Antibody recognition of a NifU N-terminal domain-containing protein

The target is the NIF system FeS cluster assembly NifU N-terminal domain-containing protein from Gammaproteobacteria.

Target sequence: MEYWEQKPRFEIKEDGTIVSRMGTQTNCGGIASIRVRLARTTGTGITFCATQKPDWEGGKFGALVPGSAMPSSMREAVFEGAQAAYQRLGLNEGFLFELIEALVHPSDARDSKFRLAGEQAFTRWIEQQA

Starting antibody Fv, numbered sequentially along each chain: VH: EVQLVESGGGLIQPGGSLRLSCAASGLTVSESHMSWVRQAPGKGLEWVSVILHSGIIYYADSVKGRFTISRDNSKNTLYLQMNSLRAEDTAVYYCARYYRKDVSWGQGTLVTVSS VL: DIQMTQSPSSLSASVGDRVTITCQASQDIQYDLNWYQQKPGKAPKLLIYDASYLHTGVPSRFSGSGSGTDFTFTISSLQPEDIATYYCQQLYGNPLTFGQGTRLEIK

Predicted complex (target, then binder):
Amino acid sequence: MEYWEQKPRFEIKEDGTIVSRMGTQTNCGGIASIRVRLARTTGTGITFCATQKPDWEGGKFGALVPGSAMPSSMREAVFEGAQAAYQRLGLNEGFLFELIEALVHPSDARDSKFRLAGEQAFTRWIEQQA
Amino acid sequence: EVQLVESGGGLIQPGGSLRLSCAASGLTVSESHMSWVRQAPGKGLEWVSVILHSGIIYYADSVKGRFTISRDNSKNTLYLQMNSLRAEDTAVYYCARYYRKDVSWGQGTLVTVSS
Amino acid sequence: DIQMTQSPSSLSASVGDRVTITCQASQDIQYDLNWYQQKPGKAPKLLIYDASYLHTGVPSRFSGSGSGTDFTFTISSLQPEDIATYYCQQLYGNPLTFGQGTRLEIK
């Protein structure tokens, strides 16, 4: 709880990855936290992928899991959020959106928060590129 | 089927005490954020207190020091101990459960504080 | 504390009208806003969560939008059964404050 309350909503890490968080100290509105990598590519549209671990042994809810181990509805929600941001911003460029990992809280995780987290990640990253 | 049933309301004199209960079924109280919300007659909704699933508790300033929220996980029940009651505490008290995208409400129990 | 200012406090409209209600937060609450409908003598009912997502079973004429401090709730075509009081609630920080409510009546 407490460490969650002190973390920024959007953060570019030293390795260039991006953390996007939805939710606050109350958790009553639900929470999502994702780490992604974004890059410009050729062409148009967003190419989505999720990081896999070859020797993945299964995750514990309430801990960080690789993007490929998220419940599929939550992973799809992240991608839908980023896609919605792309369309809303009227973009016609190519991008890569890699979902590296997420915090999937056992009771507070919510598809709609993951959708918003994906939307925020893409929107805020685009704003940083201007 | 999720159900929240409040009880313990009634008529009490100023300065008195009451304990409200919210019995839950179809859900586990300890896995949810559980809240009390009140509504004075003819007035709007006022948040009173919450106990997060973690056990962290918050109160509205108007009730701090007088009201205590608690839960008994073995009975799957939420409580509100109300002490030093005042006329302005007169309201229907709702139990509310916050879980994922849902907010579930009980039917409410009326507390009337009148001399 | 985060103050939620809801407007208008009451409103009358005809069946078929587009109805708009606003909530303004005293600080940035991101998307952490619910809209509720409450009919007389009943508990509130969740209509919209996370500012814009319809709760299960809520008719599509209801919608919400906004983020940060300014939020809008819309009924695209008012129906007789929509007579109620509507509340916003922020879920960003404690206390989990409600707007004052908007009483909606049919002309």
């Amino acid at each position: 709880m407490e460490y969650w309350e002190q973390k920024p909503r959007f953060e570019i890490k030293e390795d260039g990855t991006i953390v996007s968080r939805m939710g606050t100290q109350t958790n009553c509105g639900g929470i999502a936290s994702i780490r992604v990598r974004l890059a410009r590519t050729t062409g148009t549209g967003i190419t989505f992928c999720a990081t896999q671990k070859p020797d993945w042994e299964g995750g514990k809810f309430g801990a960080l899991v690789p993007g490929s181990a998220m419940p599929s509805s939550m992973r799809e929600a992240v991608f839908e959020g980023a896609q919605a941001a792309y369309q809303r911003l009227g973009l016609n460029e190519g991008f890569l959106f890699e979902l590296i990992e997420a915090l999937v809280h056992p009771s507070d995780a919510r598809d709609s928060k993951f959708r918003l987290a994906g939307e925020q990640a893409f929107t805020r990253w685009i704003e940083q590129q201007a | 089927e999720v159900q929240l049933v409040e009880s313990g309301g009634g008529l009490i004199q100023p300065g008195g005490s009451l304990r409200l209960s919210c019995a839950a079924s179809g859900l586990t109280v300890s896995e949810s954020h559980m809240s009390w919300v009140r509504q004075a007659p003819g007035k709007g909704l006022e948040w009173v207190s919450v106990i997060l699933h973690s056990g962290i508790i918050y109160y509205a300033d108007s009730v701090k020091g007088r009201f205590t929220i608690s839960r008994d996980n073995s009975k799957n029940t939420l409580y509100l101990q109300m002490n030093s009651l005042r006329a302005e505490d007169t309201a229907v008290y709702y139990c509310a459960r916050y879980y994922r995208k849902d907010v579930s409400w009980g039917q409410g129990t009326l507390v009337t504080v009148s001399s | 504390d985060i103050q939620m200012t809801q407007s208008p406090s009451s409103l009358s409209a005809s069946v078929g009208d587009r109805v708009t209600i606003t909530c303004q937060a005293s600080q940035d609450i991101q998307y952490d806003l619910n809209w509720y409908q409450q009919k007389p003598g009943k508990a509130p009912k969740l209509l919209i969560y996370d500012a814009s997502y319809l709760h299960t079973g809520v008719p599509s004429r209801f919608s919400g939008s906004g983020s940060g401090t300014d939020f809008t709730f819309t009924i695209s075509s008012l129906q007789p059964e929509d007579i109620a009081t509507y509340y916003c609630q922020q879920l960003y920080g404690n206390p989990l404050t409600f707007g004052q409510g908007t009483r909606l009546e049919i002309k």

All structures and outcomes here are computational predictions, and none has been confirmed by experiment.

1. The first variant is heavy Ile57→Thr + light Tyr53→Phe. Heavy Ile57 has no consistent target contact, while light Tyr53 hydrogen-bonds to target Arg115. The modelled interaction gets stronger, and this becomes the parent sequence. Light Phe53 lies against target Ser112, Arg115 and Leu116, heavy Thr57 stays out of contact, and heavy His53 loses a hydrogen bond to target Asp108. This helical surface may suit ring packing better than a hydroxyl, although either substitution could contribute.

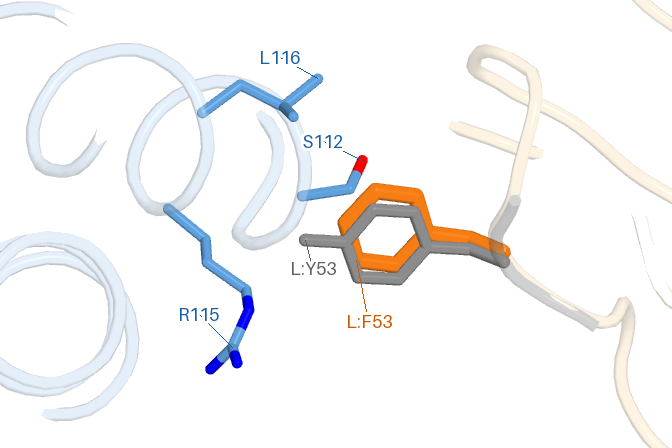
Light Tyr53→Phe beside target Ser112, Arg115 and Leu116, with the old side chain gray, the new one orange and target residues blue. Dashes in these pictures mark polar contacts in a single prediction; the text goes by what most predictions agree on, which may be fewer bonds.

2. Heavy Arg100→Asn + light Tyr31→Arg alters both chains. Heavy Arg100 hydrogen-bonds to the backbone of target Pro106 and Ala109, and through its own backbone to target Arg110. Light Tyr31 rests on target Met22 and Leu116. The pair is expected to reduce affinity sharply and is discarded. No reliable pose emerges, so any explanation is tentative: asparagine may be too short, and arginine may suit the nonpolar patch poorly.

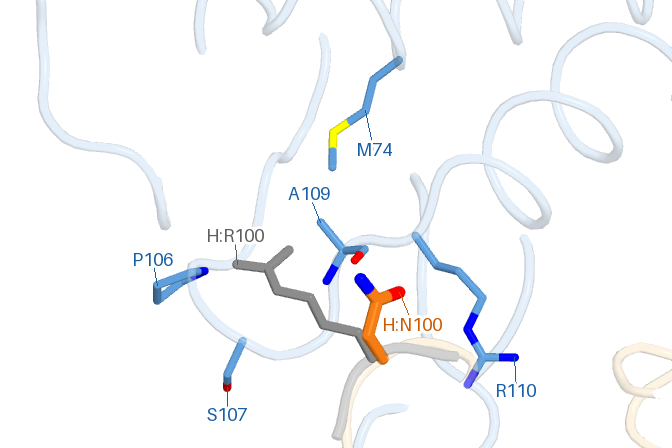
Heavy Arg100→Asn with target Pro106, Ser107, Ala109 and Arg110.

3. Next comes heavy Glu31→Leu + heavy Tyr58→His + light Gln30→Glu. Heavy Glu31 grazes target Ser107, heavy Tyr58 hydrogen-bonds to target Glu2, and light Gln30 touches target Arg9 while bonding to the backbone of target Gly23. Predicted affinity rises, and all three enter the parent sequence. Light Glu30 forms a salt bridge with target Arg9, the backbone of heavy Leu31 bonds to target Ser107, and heavy His58 makes no lasting contact. The new charge pair is a plausible contributor, though it is not tested alone.

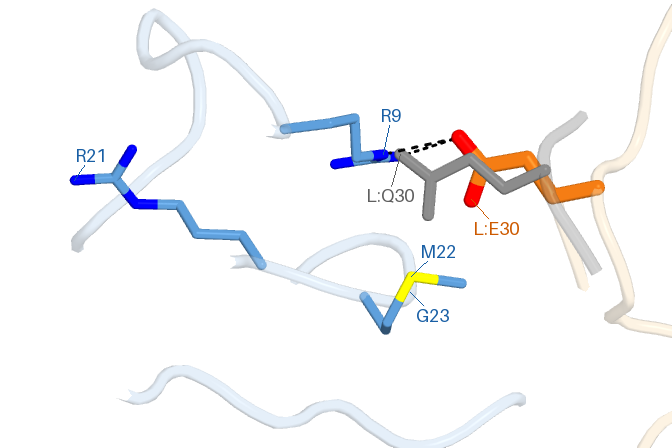
Light Gln30→Glu with target Arg9, Arg21, Met22 and Gly23.

4. Heavy Leu52→Met + light Asp32→Ser + light Phe53→Leu changes three contact residues. Heavy Leu52 touches target Thr26, light Asp32 forms a salt bridge with target Lys113, and light Phe53 covers target Ser112 and Arg115. The modelled interaction gets much weaker, so the parent sequence stands. The antibody cannot be placed with confidence, perhaps because a charge pair and a ring are withdrawn from the same target helix.

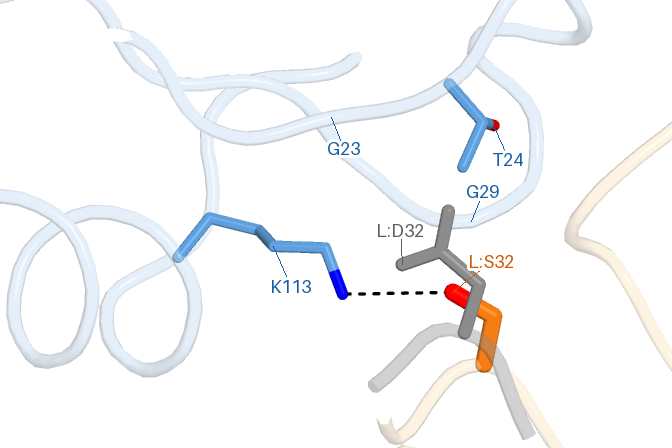
Light Asp32→Ser with target Gly23, Thr24, Gly29 and Lys113.

5. This variant combines heavy Arg100→Tyr + light Leu91→Asn. Heavy Arg100 bonds to the backbone of target Pro106 and uses its own backbone to hold target Ser107 and Arg110. Light Leu91 sits against target Cys28 and Gly29, its backbone bonded to target Asn27. Expected affinity falls steeply, and neither substitution is kept. Without a dependable pose, one can only infer that a rigid ring replaces arginine badly, or that an amide spoils nonpolar packing.

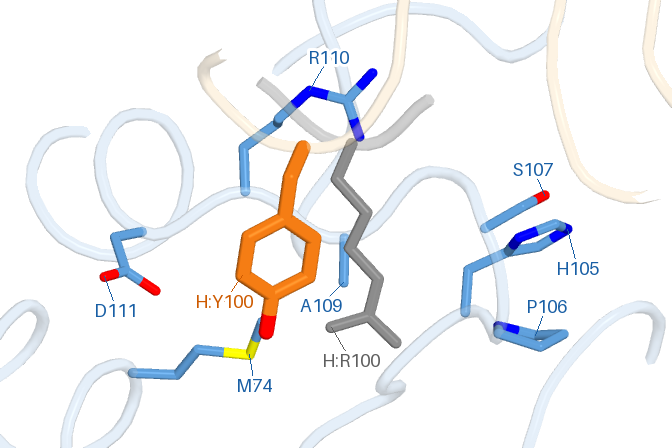
Heavy Arg100→Tyr with target Pro106, Ser107, Ala109 and Arg110.

6. In heavy His53→Pro + light Glu30→Asp, the original histidine contacts target His105 and Ser107, and the glutamate pairs with target Arg9. The modelled interaction weakens, leaving the parent sequence unchanged. Light Asp30 keeps the salt bridge, and light Asp28 adds another to the same arginine. However, heavy Pro53 only brushes target Ser107, and heavy Leu31 loses its bond to that serine. These heavy-chain losses probably outweigh the extra charge pair.

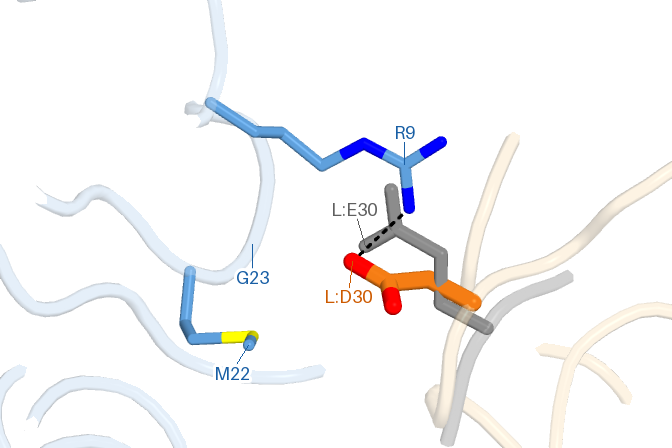
Light Glu30→Asp with target Arg9, Met22 and Gly23.

7. Heavy Lys101→Tyr + light Phe53→Leu replaces a lysine lying along target Arg110 and the ring over target Ser112 and Arg115. A large drop in predicted affinity rules the pair out. Heavy Tyr101 still meets target Arg110, but light Leu53 loses steady contact, and light Tyr49 and Asp50 stop packing against target Ser112. Leucine seems to lack the reach and flat face that this helix favors, though removing the lysine's charge may also matter.

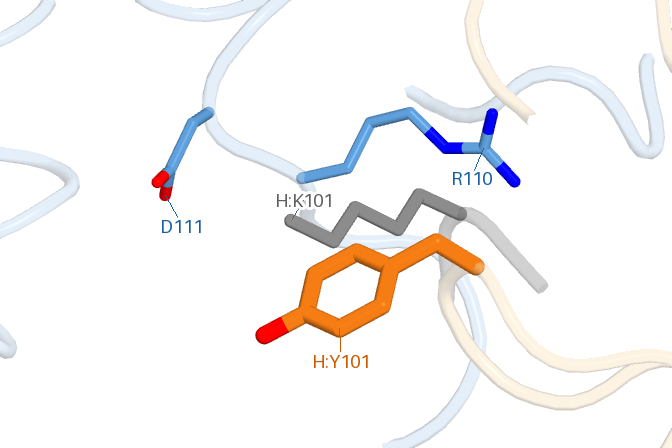
Heavy Lys101→Tyr with target Arg110 and Asp111.

8. The next pair is heavy Leu52→Arg + light Tyr49→Phe. Heavy Leu52 touches target Thr26. Light Tyr49, a framework residue, contacts target Arg110 and Ser112 and hydrogen-bonds to target Asp111. The modelled interaction becomes far weaker, and the variant is dropped. Heavy Arg52 gains a salt bridge to target Asp108 and a bond to the backbone of target Gln25, while light Phe49 retains only target Ser112. The lost hydroxyl, or the cost of burying a bulky charged group, may exceed those gains.

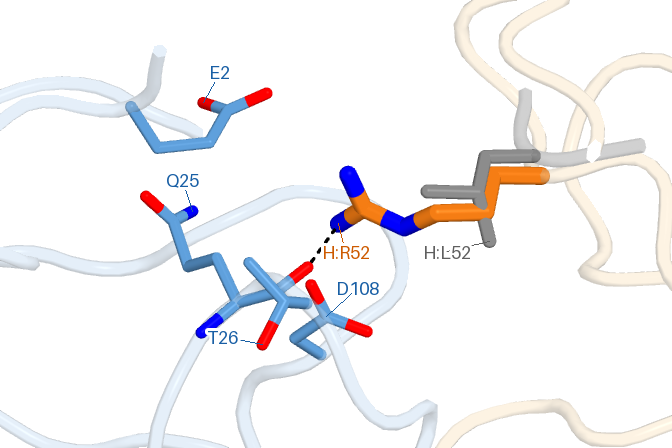
Heavy Leu52→Arg with target Glu2, Gln25, Thr26 and Asp108.

9. Light Leu91→Tyr + light Tyr92→His changes neighbors in CDR-L3. The leucine lies against target Cys28 and Gly29, while the tyrosine touches target Thr24 and bonds through its backbone to target Thr24 and Asn27. The variant is expected to reduce affinity and is set aside. Light Tyr91 preserves the leucine's packing, but light His92 keeps only the bond to target Thr24. Heavy His33 and light Leu96 lose contact with target Cys28, suggesting that the larger residue displaces its neighbors, despite new heavy-chain contacts with target Asn27 and Asp108.

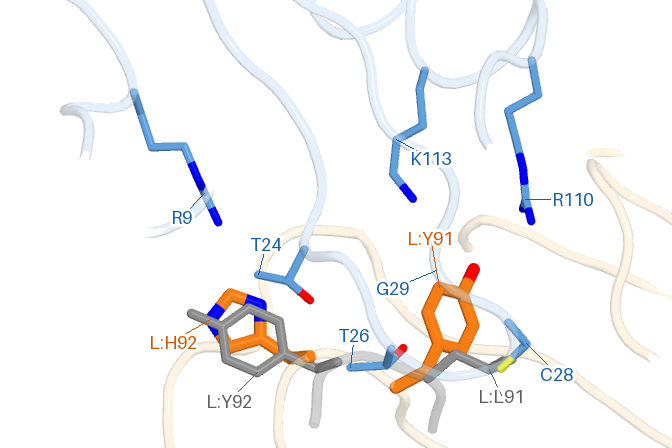
Light Leu91→Tyr + light Tyr92→His with target Thr24, Thr26, Cys28 and Gly29.

10. Heavy Leu31→Gly + heavy Arg100→Glu replaces two residues whose backbones bond to target Ser107; the arginine also engages target Pro106 and Arg110. Predicted affinity declines, and the parent sequence is retained. Heavy Glu100 keeps both bonds made by its own backbone but loses the one to target Pro106, and heavy Gly31 scarcely reaches target Ser107. A carboxylate cannot donate a hydrogen bond to a backbone carbonyl, which may explain the decline along with glycine's flexibility.

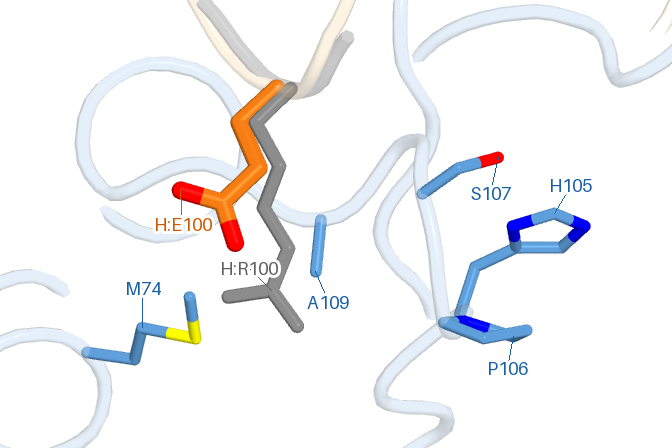
Heavy Arg100→Glu with target His105, Pro106, Ser107 and Ala109.

11. Heavy Tyr98→Phe + heavy Tyr99→Gln + heavy Arg100→Tyr rewrites part of CDR-H3. The tyrosines touch target Cys28 and Ser107, respectively, and the arginine bonds to target Pro106, Ser107 and Arg110. The modelled interaction weakens greatly, and none is carried forward. No trustworthy pose results. Loss of the arginine is a likely factor, as in variants 2, 5 and 10, but it never changes alone.

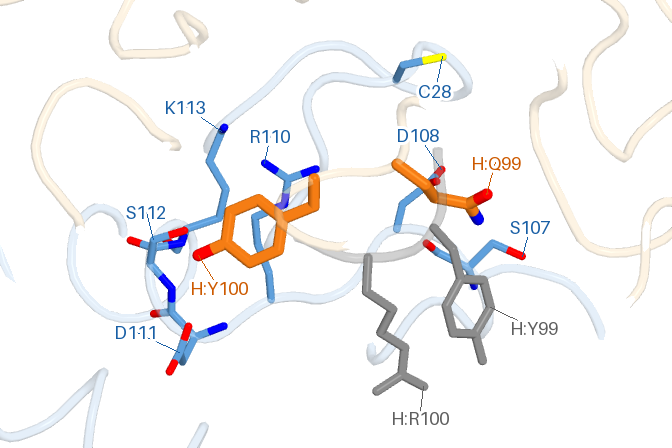
Heavy Tyr99→Gln + heavy Arg100→Tyr overlaid on the parent pose, with target Cys28, Ser107, Asp108 and Arg110.

12. Heavy Val29→Phe + heavy Ser54→Asn changes residues in CDR-H1 and CDR-H2 that have no regular target contact. The pair is expected to enhance affinity and joins the parent sequence. Neither new residue makes steady contact, but heavy Leu31 now touches target Pro106, and heavy Lys101 forms a salt bridge with target Asp111. Direct contacts do not explain the gain; a shift in the antibody loops might.

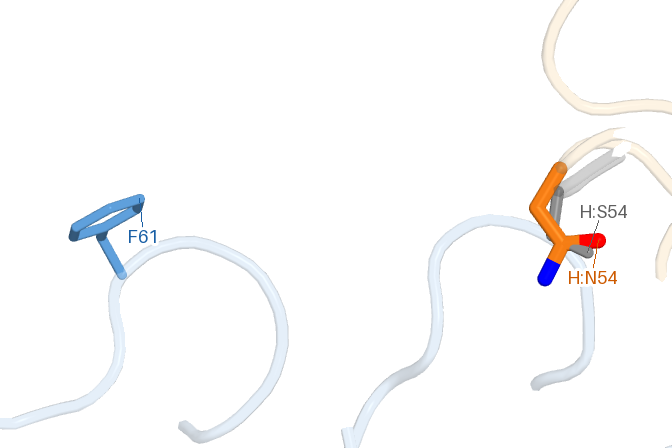
Heavy Ser54→Asn with target Phe61.

13. This variant carries heavy Tyr98→His + light Tyr49→Asp + light Leu91→Arg. Heavy Tyr98 and light Leu91 both contact target Cys28, and light Tyr49 bonds to target Asp111 and touches target Ser112. The modelled interaction gets weaker, so the parent sequence stays. Heavy His98 keeps its contact, and light Asp49 bonds to target Ser112 instead. Light Arg91 bonds to the backbone of target Cys28 but sits near target Arg110. Repulsion between these arginines and the lost tyrosine bond are plausible causes.

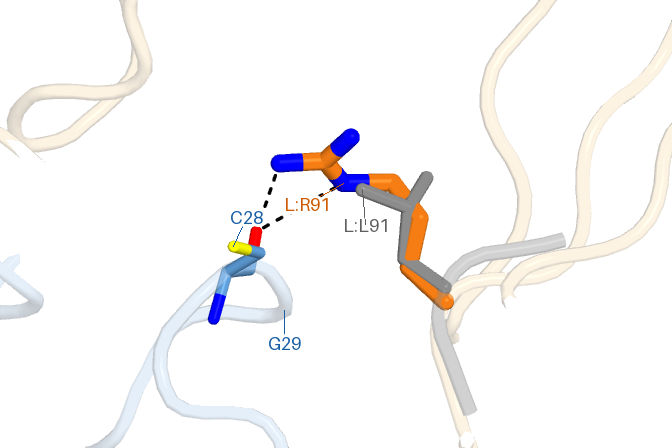
Light Leu91→Arg with target Cys28 and Gly29.

14. Next is light Tyr49→His + light Asp50→Lys + light Gly93→Thr. The tyrosine engages target Asp111 and Ser112, and the glycine skims target Thr26. The aspartate forms salt bridges with target Arg110 and Lys113 and hydrogen-bonds to target Ser112. Predicted affinity drops sharply, and the variant is not adopted. Its pose is uncertain, but placing a lysine beside two positive target residues is the likeliest cause.

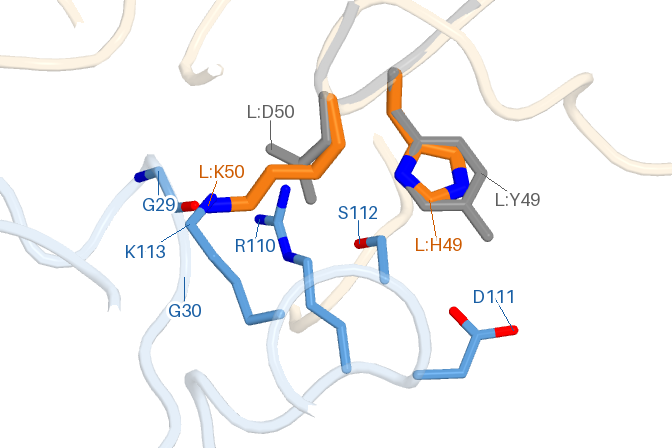
Light Tyr49→His + light Asp50→Lys overlaid on the parent pose, with target Arg110, Asp111, Ser112 and Lys113.

15. Heavy Tyr98→Lys + light Gly93→Leu replaces the ring against target Cys28 and the glycine near target Thr26. The pair is expected to reduce affinity and is not kept. Heavy Lys98 bonds to the backbone of target Cys28 but approaches target Arg110, and light Leu93 finds no stable partner. Heavy Lys101 loses its contacts with target Arg110 and Asp111. As in variant 13, crowding of positive charges may be responsible.

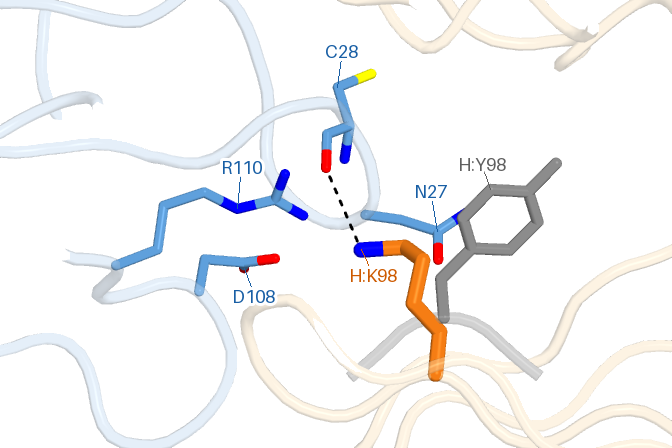
Heavy Tyr98→Lys with target Asn27, Cys28, Asp108 and Arg110.

The best design is variant 12, which carries heavy Val29→Phe + Glu31→Leu + Ser54→Asn + Ile57→Thr + Tyr58→His and light Gln30→Glu + Tyr53→Phe. Its interface is predicted with confidence, and its modelled interaction is much stronger than that of the starting antibody.

Final sequence: VH: EVQLVESGGGLIQPGGSLRLSCAASGLTFSLSHMSWVRQAPGKGLEWVSVILHNGITHYADSVKGRFTISRDNSKNTLYLQMNSLRAEDTAVYYCARYYRKDVSWGQGTLVTVSS VL: DIQMTQSPSSLSASVGDRVTITCQASQDIEYDLNWYQQKPGKAPKLLIYDASFLHTGVPSRFSGSGSGTDFTFTISSLQPEDIATYYCQQLYGNPLTFGQGTRLEIK

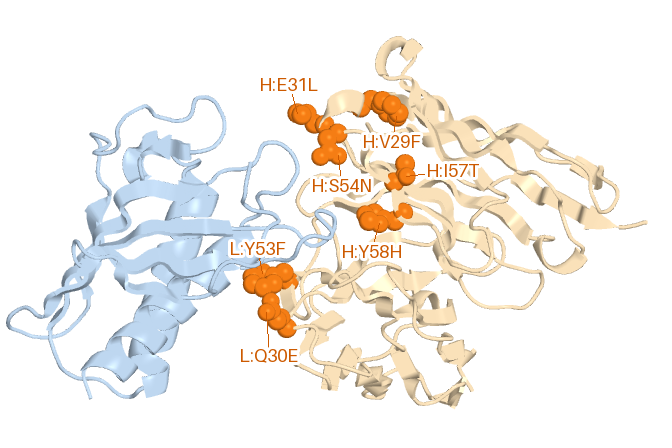
The final complex, with the target pale blue, the antibody pale orange and side chains that differ from the start as orange spheres.

The predictions favor a binder that engages three target regions, although no substitution is tested singly. Around target Arg110 to Leu116, they favor acidic light Asp32 and Asp50 facing the positive charges, a hydroxyl on light Tyr49 and a positive heavy Lys101 facing target Asp111, and aromatic rings at light 31 and 53. Along the loop from target His105 to Arg110, they favor the long hydrogen-bond donor heavy Arg100, supported by heavy Leu31, His33 and Tyr99. Around target Thr24 to Gly29, they favor uncharged packing from heavy Leu52 and Tyr98 and light Leu91, Tyr92 and Leu96. An acid at light 30 also complements target Arg9.

The predictions disfavor variants that replace heavy Arg100, put proline at heavy 53, shrink light Phe53 to leucine, or add positive charge near target Arg110 at heavy 98, light 50 or light 91. An added salt bridge is not enough to raise predicted affinity in variants 6 and 8, where established contacts are lost.